The chemical problem at this site on the tail terminator, a protein from an unclassified Caudoviricetes phage, is one of mixed character. Aromatic and aliphatic side chains on a set of strands lie among charged groups and polar loops, so a binder must cover greasy surface without stranding charges or backbone groups that water would otherwise satisfy. The binder here is a 125-residue nanobody, numbered sequentially along its chain, as is the target.

The target sequence, possibly a single domain of the protein, is: MIEGFFRERLEVAFPQLKWSENNYVEQDHTGTIYKEAGGTPDIYETGLQFPYYMVFIRSSDFDLAQRAAEGSVEIFHRMKEEEYTNYNGDTYEIIFIEATADATRIGRDESLMEWSSNFKVTLRRKNT

The starting nanobody is: QVQLVESGGGLVQAGGSLRLACIASGRTDSIYIMAWFRQAPGKEREFVAAIDWSGDTMYYGESVKGRFTISRDNAKNTVYLQMNRLKPEDTAVYFCAAGTGRFMFGLFRGDADFWGQGTQVTVSS

The two are predicted to dock like this:
């Protein structure tokens, strides 16, 4: 869907992290964009969808982990009226992005700090 | 209230292929995600792959990415794991799992609501 929209911008903002999409990655200095499960297929006449995304950060640089999670909220919260075409050629109108909470420390896995930021996106698929 | 039944395990030579199936039955209307895990002797259970209810989003563990493919038959409450380029390291009991929550990181760590009994996959060299 629009995982790449998040990843592309976060790669620029936080090049110290190795970014991926929807893969379970356990390495140090990584960020991953997850589409949360249970997103509803478009069953409404408006074509609107409300997918949820998580930006997950794992790093032994504790300050970097926090900065990347908080920074992703600053970048994406209240972003409006963007267009994104994914690798498959599907085009989406991104109407609004909202953080569903402040950046959150999830926990600690040995020497690695884990942080997340969570977003609700309002979008419409535009393929014609 | 949800039953998961795996099939398709067996013995195969290295480089070969197998296809596992998992059929969900019972109160399946609350399931958001279906997944495969595996456990080799003496090792912790490991996330293999998952697919969300819509079939649009697939998730993979690093060790299987590019070799395994998860898919869903929308009509049959059935999830498949196509395993190609099998290695002796893939030898394990493979478990089907289902989640009613949307939190993917919890699922990757084995936080699933329903589990199958498992099917043995053995890869010989």
């Amino acid at each position: 869907m629009i995982e790449g929209f998040f990843r592309e911008r976060l790669e620029v903002a936080f090049p110290q992290l190795k970014w991926s999409e929807n893969n379970y990655v356990e390495q140090d200095h990584t960020g991953t964009i997850y589409k949360e499960a249970g997103g509803t297929p478009d069953i409404y006449e408006t074509g609107l969808q409300f997918p949820y995304y998580m930006v997950f950060i794992r790093s032994s640089d504790f300050d970097l982990a926090q900065r990347a999670a908080e920074g992703s909220v600053e970048i994406f919260h209240r972003m409006k009226e963007e267009e994104y075409t994914n690798y498959n050629g599907d085009t989406y109108e991104i109407i609004f992005i909202e953080a569903t909470a402040d950046a959150t420390r999830i926990g600690r896995d040995e020497s690695l700090m884990e942080w997340s930021s969570n977003f609700k996106v309002t979008l419409r698929r535009k393929n014609t | 209230q949800v039953q998961l039944v795996e099939s398709g395990g067996g013995l195969v030579q290295a480089g070969g292929s197998l296809r596992l199936a998992c059929i969900a039955s019972g109160r399946t209307d609350s399931i958001y995600i279906m997944a495969w895990f595996r456990q080799a002797p003496g090792k912790e259970r490991e996330f293999v792959a998952a697919i969300d209810w819509s079939g649009d989003t697939m998730y993979y563990g690093e060790s299987v990415k590019g070799r395994f493919t998860i898919s869903r038959d929308n009509a049959k409450n059935t999830v498949y794991l196509q395993m190609n380029r099998l290695k002796p390291e893939d030898t394990a009991v493979y478990f089907c799992a289902a989640g009613t929550g949307r939190f993917m990181f919890g699922l990757f760590r084995g936080d699933a609501d329903f589990w199958g009994q498992g099917t043995q996959v053995t890869v010989s060299s």

All structures and binding effects here are computed, and none has been tested by experiment. Each candidate is built on the best design so far, the incumbent, and compared with it. Mutations always refer to the nanobody.

The first candidate is Y59->K, in CDR2, where the tyrosine rests against target N22 and hydrogen-bonds to the backbone of target K35. It is predicted to bind worse, and the model cannot place it reliably. A flexible cation is probably a poor substitute for a rigid ring carrying a hydroxyl.

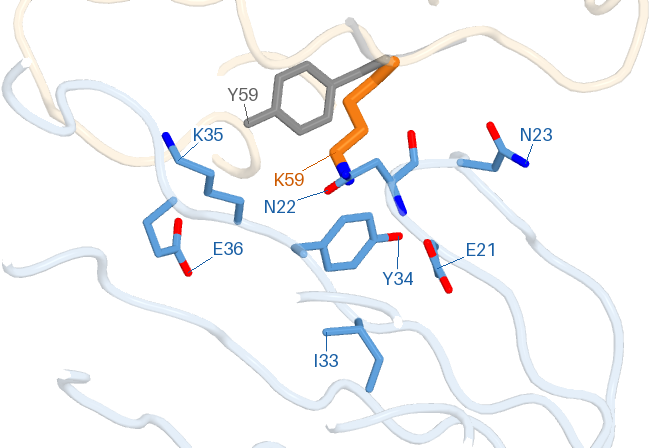
Y59->K is laid onto the earlier pose near target N22, Y34 and K35, with the old side chain gray, the new one orange and target residues blue. These views use one predicted model apiece and draw its polar contacts as dashes; the text follows the consensus of the predictions, so the two can differ.

Y59->N/R102->H changes the same tyrosine along with a CDR3 arginine that touches target A37. This ranks worse, again with an uncertain placement. Asparagine can hydrogen-bond but may lack the reach, although the histidine could also be responsible.

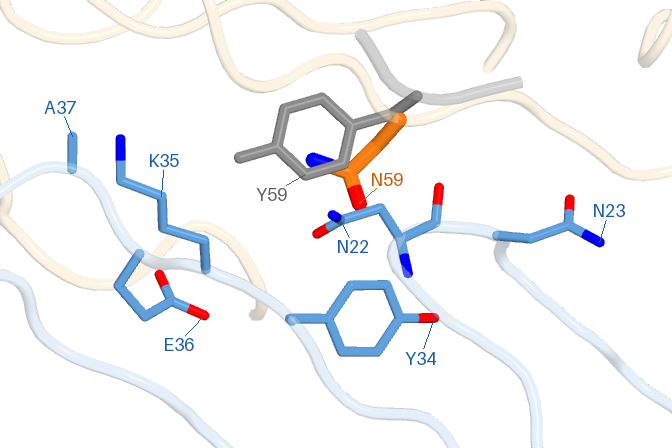
Y59->N is shown with target N22, Y34 and K35.

In I33->Y/M104->L, the CDR1 isoleucine touches target A37, while the CDR3 methionine contacts target E36 and A37 and makes a backbone hydrogen bond to E36. The candidate is predicted to bind far better and becomes the incumbent. Y33 keeps the A37 contact and adds a hydrogen bond to its backbone, and L104 lies against target Y34 and M54. Nanobody Y32 also reaches A37, while F103 loses its contact with M54. A new polar anchor and better hydrophobic burial are both plausible, but their shares cannot be separated.

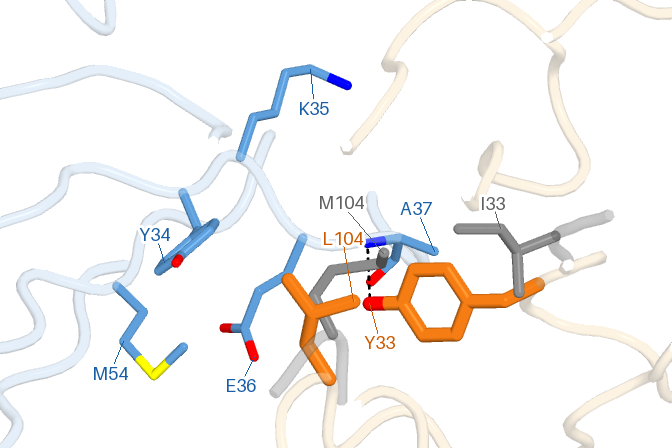
I33->Y/M104->L is shown with target Y34, E36, A37 and M54.

T57->I/F105->L replaces a CDR2 threonine that grazes target N22 and K35, and a CDR3 phenylalanine that covers target Y24, Y34, M54 and F56. The pair is computed to be unfavorable. I57 leans on K35, and L105 keeps M54 and F56 and finds target I106, but leaves both tyrosines. That lost aromatic contact may be the cost, though neither mutation is tested alone.

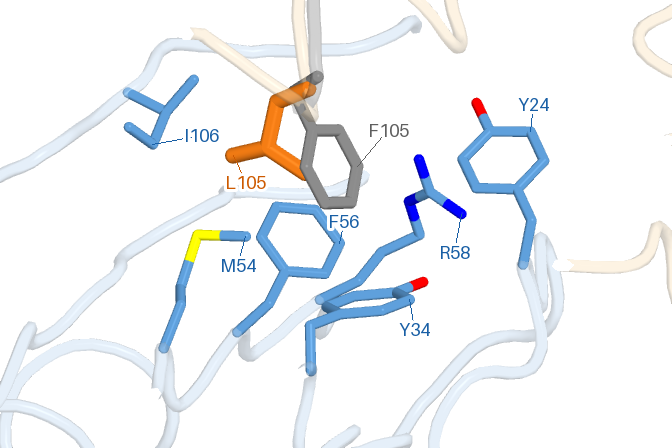
F105->L is shown among target Y24, Y34, M54, F56 and I106.

Y33->F/Y59->D alters two tyrosines, one hydrogen-bonded to the backbone of target A37, the other to that of K35 while touching target N22 and Y34. It ranks far worse, and no dependable pose emerges. Phenylalanine lacks the hydroxyl and aspartate lacks the ring and reach, so both anchors are probably compromised.

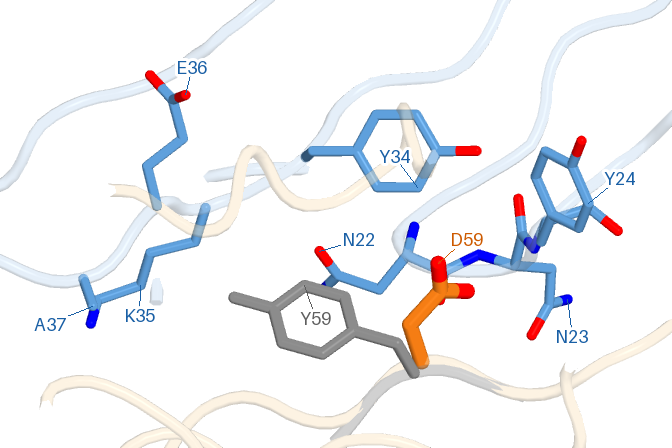
Y59->D is laid onto the earlier pose beside target N22, Y34 and K35.

F105->W enlarges the ring that sits against target Y24, Y34, M54 and F56. It is predicted to bind better and is carried forward. The indole retains the three aromatic partners and exchanges M54 for target R58. Elsewhere, nanobody R102 gains target E36 and E62 loses target V25. The broader ring likely covers this patch more fully, and indole is a good partner for an arginine side chain.

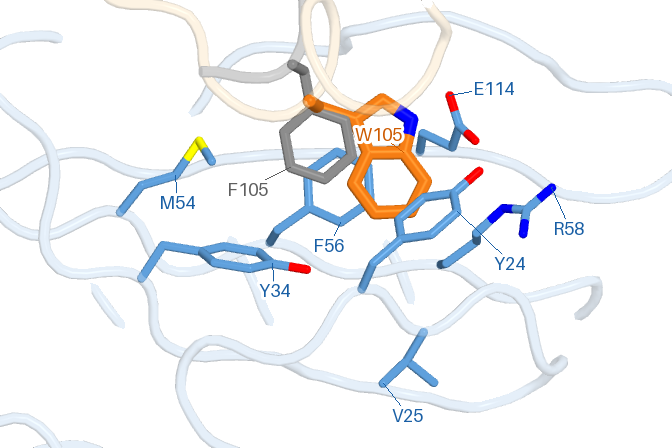
F105->W is shown with target Y24, Y34, M54, F56 and R58.

Next is Y33->W/R102->I, replacing the tyrosine bonded to target A37 and an arginine that now contacts target E36, A37 and Y52. The result is computed to be strongly unfavorable, with no trustworthy docking. Tryptophan cannot offer a donor in the same place as the tyrosine hydroxyl, and isoleucine is short and uncharged beside E36. Either could account for the loss.

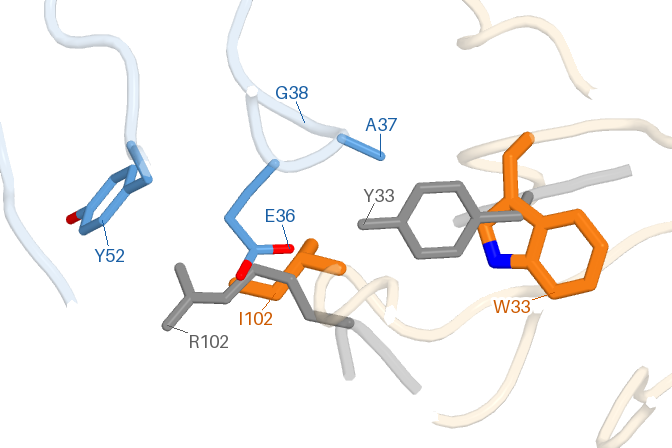
Y33->W/R102->I is shown near target E36, A37, G38 and Y52.

Y32->I changes a CDR1 ring lying over target A37 and G38. This candidate ranks far worse, and its position on the target is unresolved. Alanine and glycine leave the backbone exposed, and a flat ring probably fits that surface better than a branched chain does. The tyrosine may also help shape its own loop.

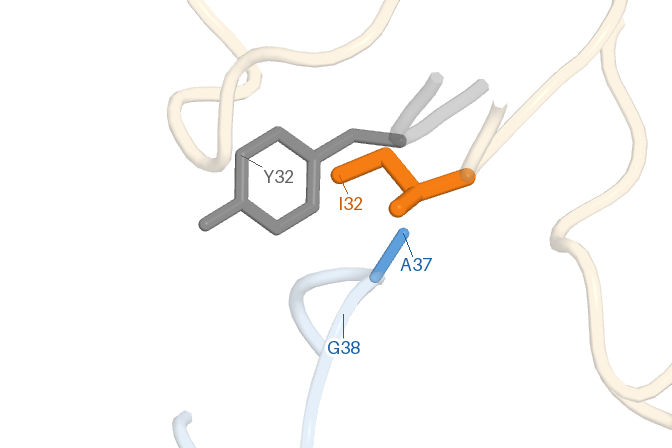
Y32->I is shown beside target A37 and G38.

R102->H/F103->L shortens two CDR3 neighbors, the arginine against target E36, A37 and Y52 and the phenylalanine against target M54 and I106. Predicted binding is far worse. H102 keeps only Y52, and L103 merely brushes target E36 and N118. Nanobody L104 picks up E36, including a backbone hydrogen bond, and W105 trades R58 for M54. These adjustments apparently fail to compensate for the surface that the two longer residues covered.

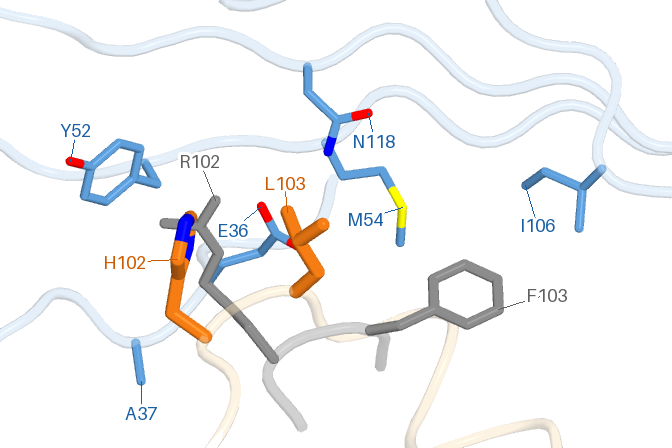
R102->H/F103->L is shown with target E36, A37, Y52, M54, I106 and N118.

Y59->I puts an aliphatic residue in place of the tyrosine that touches target N22 and Y34 and bonds to the K35 backbone. It is computed to be strongly unfavorable. Isoleucine preserves both packing partners but loses the hydrogen bond. CDR3 also shifts: L104 gains target E36 and M54, while R102 loses E36, F103 loses I106 and W105 loses Y24. Hydrophobic contact alone seems insufficient at 59, where the tyrosine may hold the wider interface in register.

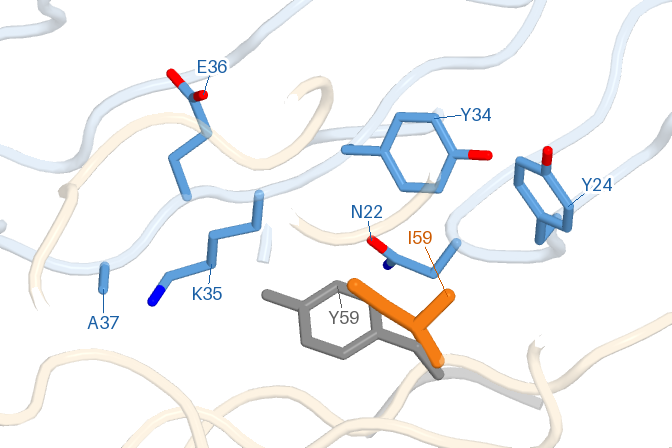
Y59->I is shown with target N22, Y34 and K35.

D52->E/L107->F lengthens a CDR2 aspartate and enlarges a CDR3 leucine that has no persistent target contact. The aspartate touches target A37, but in the incumbent it lacks the salt bridge to K35 that it made at the start. The candidate ranks better and takes over as incumbent. E52 makes that salt bridge and keeps A37, while nanobody T57 gains target N22 and W105 gains target E114. The extra methylene plausibly brings the carboxylate within reach of the lysine. F107 makes no lasting contact either, but an indirect contribution cannot be excluded.

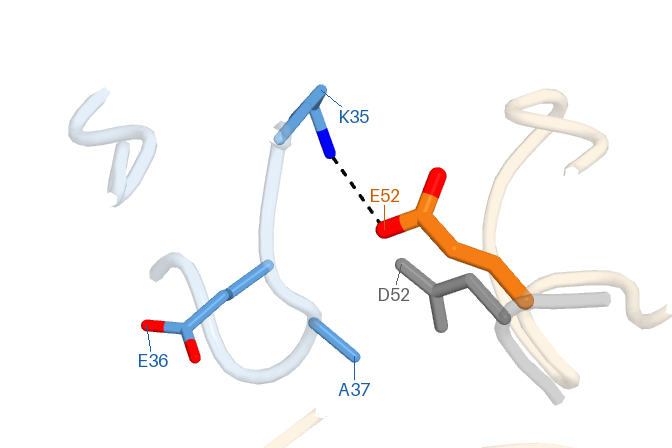
D52->E is shown with target K35, E36 and A37.

R109->I removes a CDR3 arginine that lies against target Y24 and forms salt bridges with target E26 and D109, despite the nearby positive charge of target R58. It is predicted to bind far worse, and the model settles on no reliable arrangement. The two acidic partners probably outweigh any repulsion from R58, and isoleucine can pair with neither.

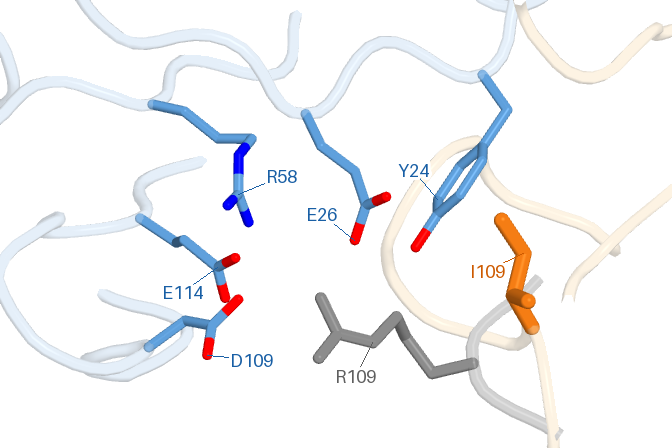
R109->I is laid onto the earlier pose near target Y24, E26, R58 and D109.

E52->H/Y59->L changes both CDR2 residues that hold target K35, one through its side chain and the other through its backbone. This ranks far worse and cannot be docked with confidence. Histidine offers no negative charge and leucine no hydroxyl, so both polar links are presumably lost.

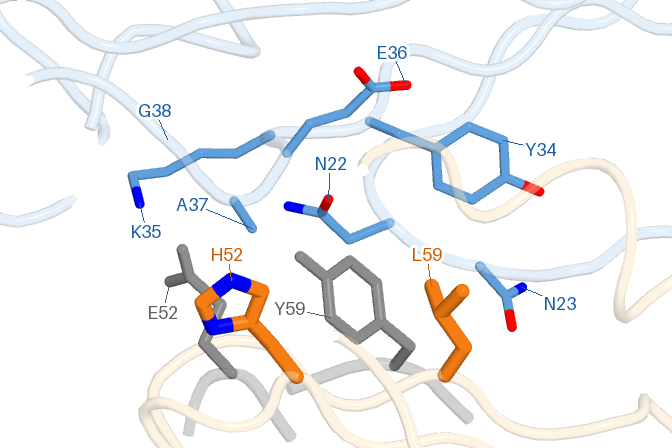
E52->H/Y59->L is shown around target N22, Y34, K35 and A37.

Y33->N substitutes a small amide for the tyrosine that covers target A37 and bonds to its backbone. The mutation is computed to be strongly unfavorable, leaving the pose in doubt. Polarity alone appears inadequate here: asparagine likely provides neither the ring's packing surface nor a donor at the same distance.

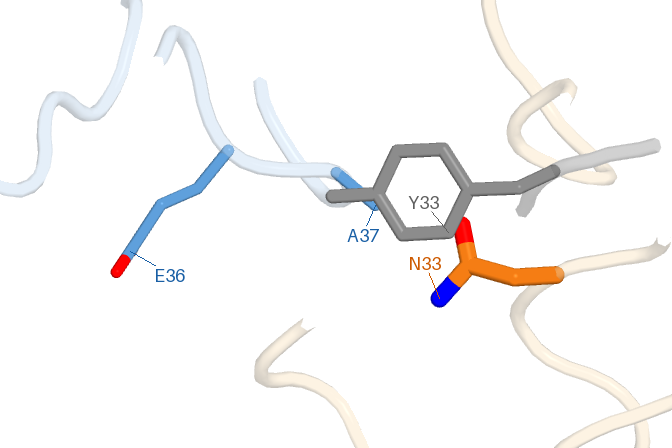
Y33->N is shown next to target E36 and A37.

W105->I/G106->R replaces the indole spanning target Y24, Y34, F56, R58 and E114, together with an adjacent glycine that has no steady partner. It ranks about the same, so the incumbent stays. I105 contacts target Y34, M54 and F56, R106 finds no stable partner, and nanobody R109 loses target Y24. The contacts do not explain why this smaller footprint holds up, but the tie shows that a ring at 105 is not always required.

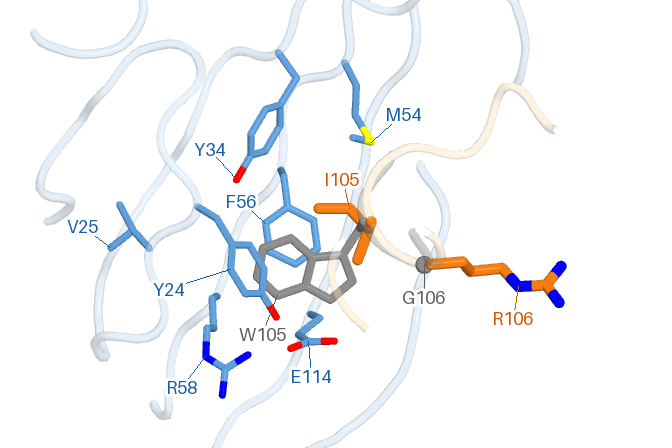
W105->I/G106->R is shown with target Y24, Y34, M54, F56, R58 and E114.

T57->R/L104->F enlarges the threonine touching target N22 and K35, and the leucine that now contacts target Y34 and makes a backbone hydrogen bond to E36. The candidate is predicted to bind far worse, with no well-defined pose. Arginine would bring positive charge close to K35, and phenylalanine may crowd Y34, but the two effects cannot be told apart.

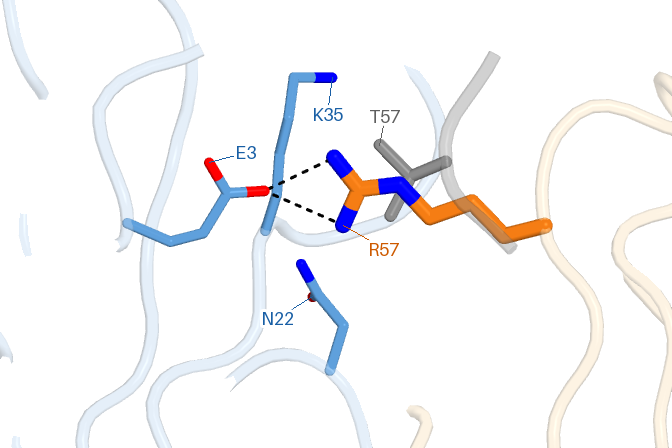
T57->R is shown with target E3, N22 and K35.

The best design overall is the eleventh candidate, which carries I33->Y/D52->E/M104->L/F105->W/L107->F. It ranks far better than the starting nanobody, and its interface is predicted with confidence.

Its sequence is: QVQLVESGGGLVQAGGSLRLACIASGRTDSIYYMAWFRQAPGKEREFVAAIEWSGDTMYYGESVKGRFTISRDNAKNTVYLQMNRLKPEDTAVYFCAAGTGRFLWGFFRGDADFWGQGTQVTVSS

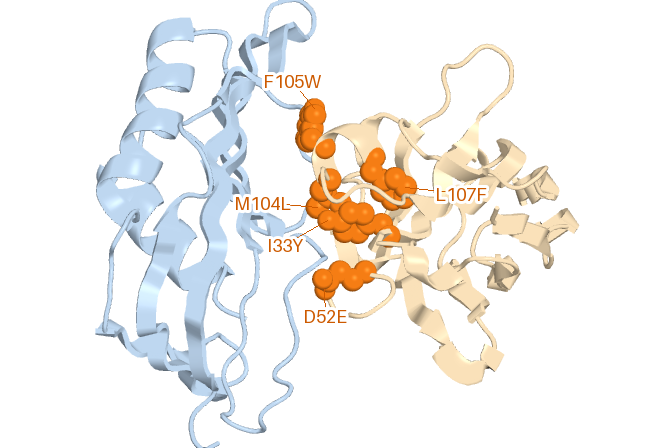
The final complex is shown with the target pale blue, the nanobody pale orange and the side chains that differ from the start as orange spheres.

The predictions favor a binder that grips the target's K35 to G38 stretch with rings and well-placed polar groups. Nanobody Y33 and Y59 combine packing with hydrogen bonds to the target backbone, Y32 covers A37 and G38, and a glutamate at 52 reaches K35. The target's aromatic patch of Y24, Y34 and F56 favors hydrophobic CDR3 residues: leucine at 104 and tryptophan at 105, although isoleucine at 105 ties when accompanied by R106. Nanobody R109 supplies the positive charge for target E26 and D109, and R102 and F103 seem best left long. Framework F47 and Y60, along with CDR3 F108, also meet target Y24, but their importance is untested.

The changes to avoid, on these models, are replacing the tyrosines at 32, 33 or 59 and giving up the charge at 109. With less certainty, because they occur only in paired mutations, the same goes for losing the acid at 52, placing a cation at 57 or adding bulk at 104.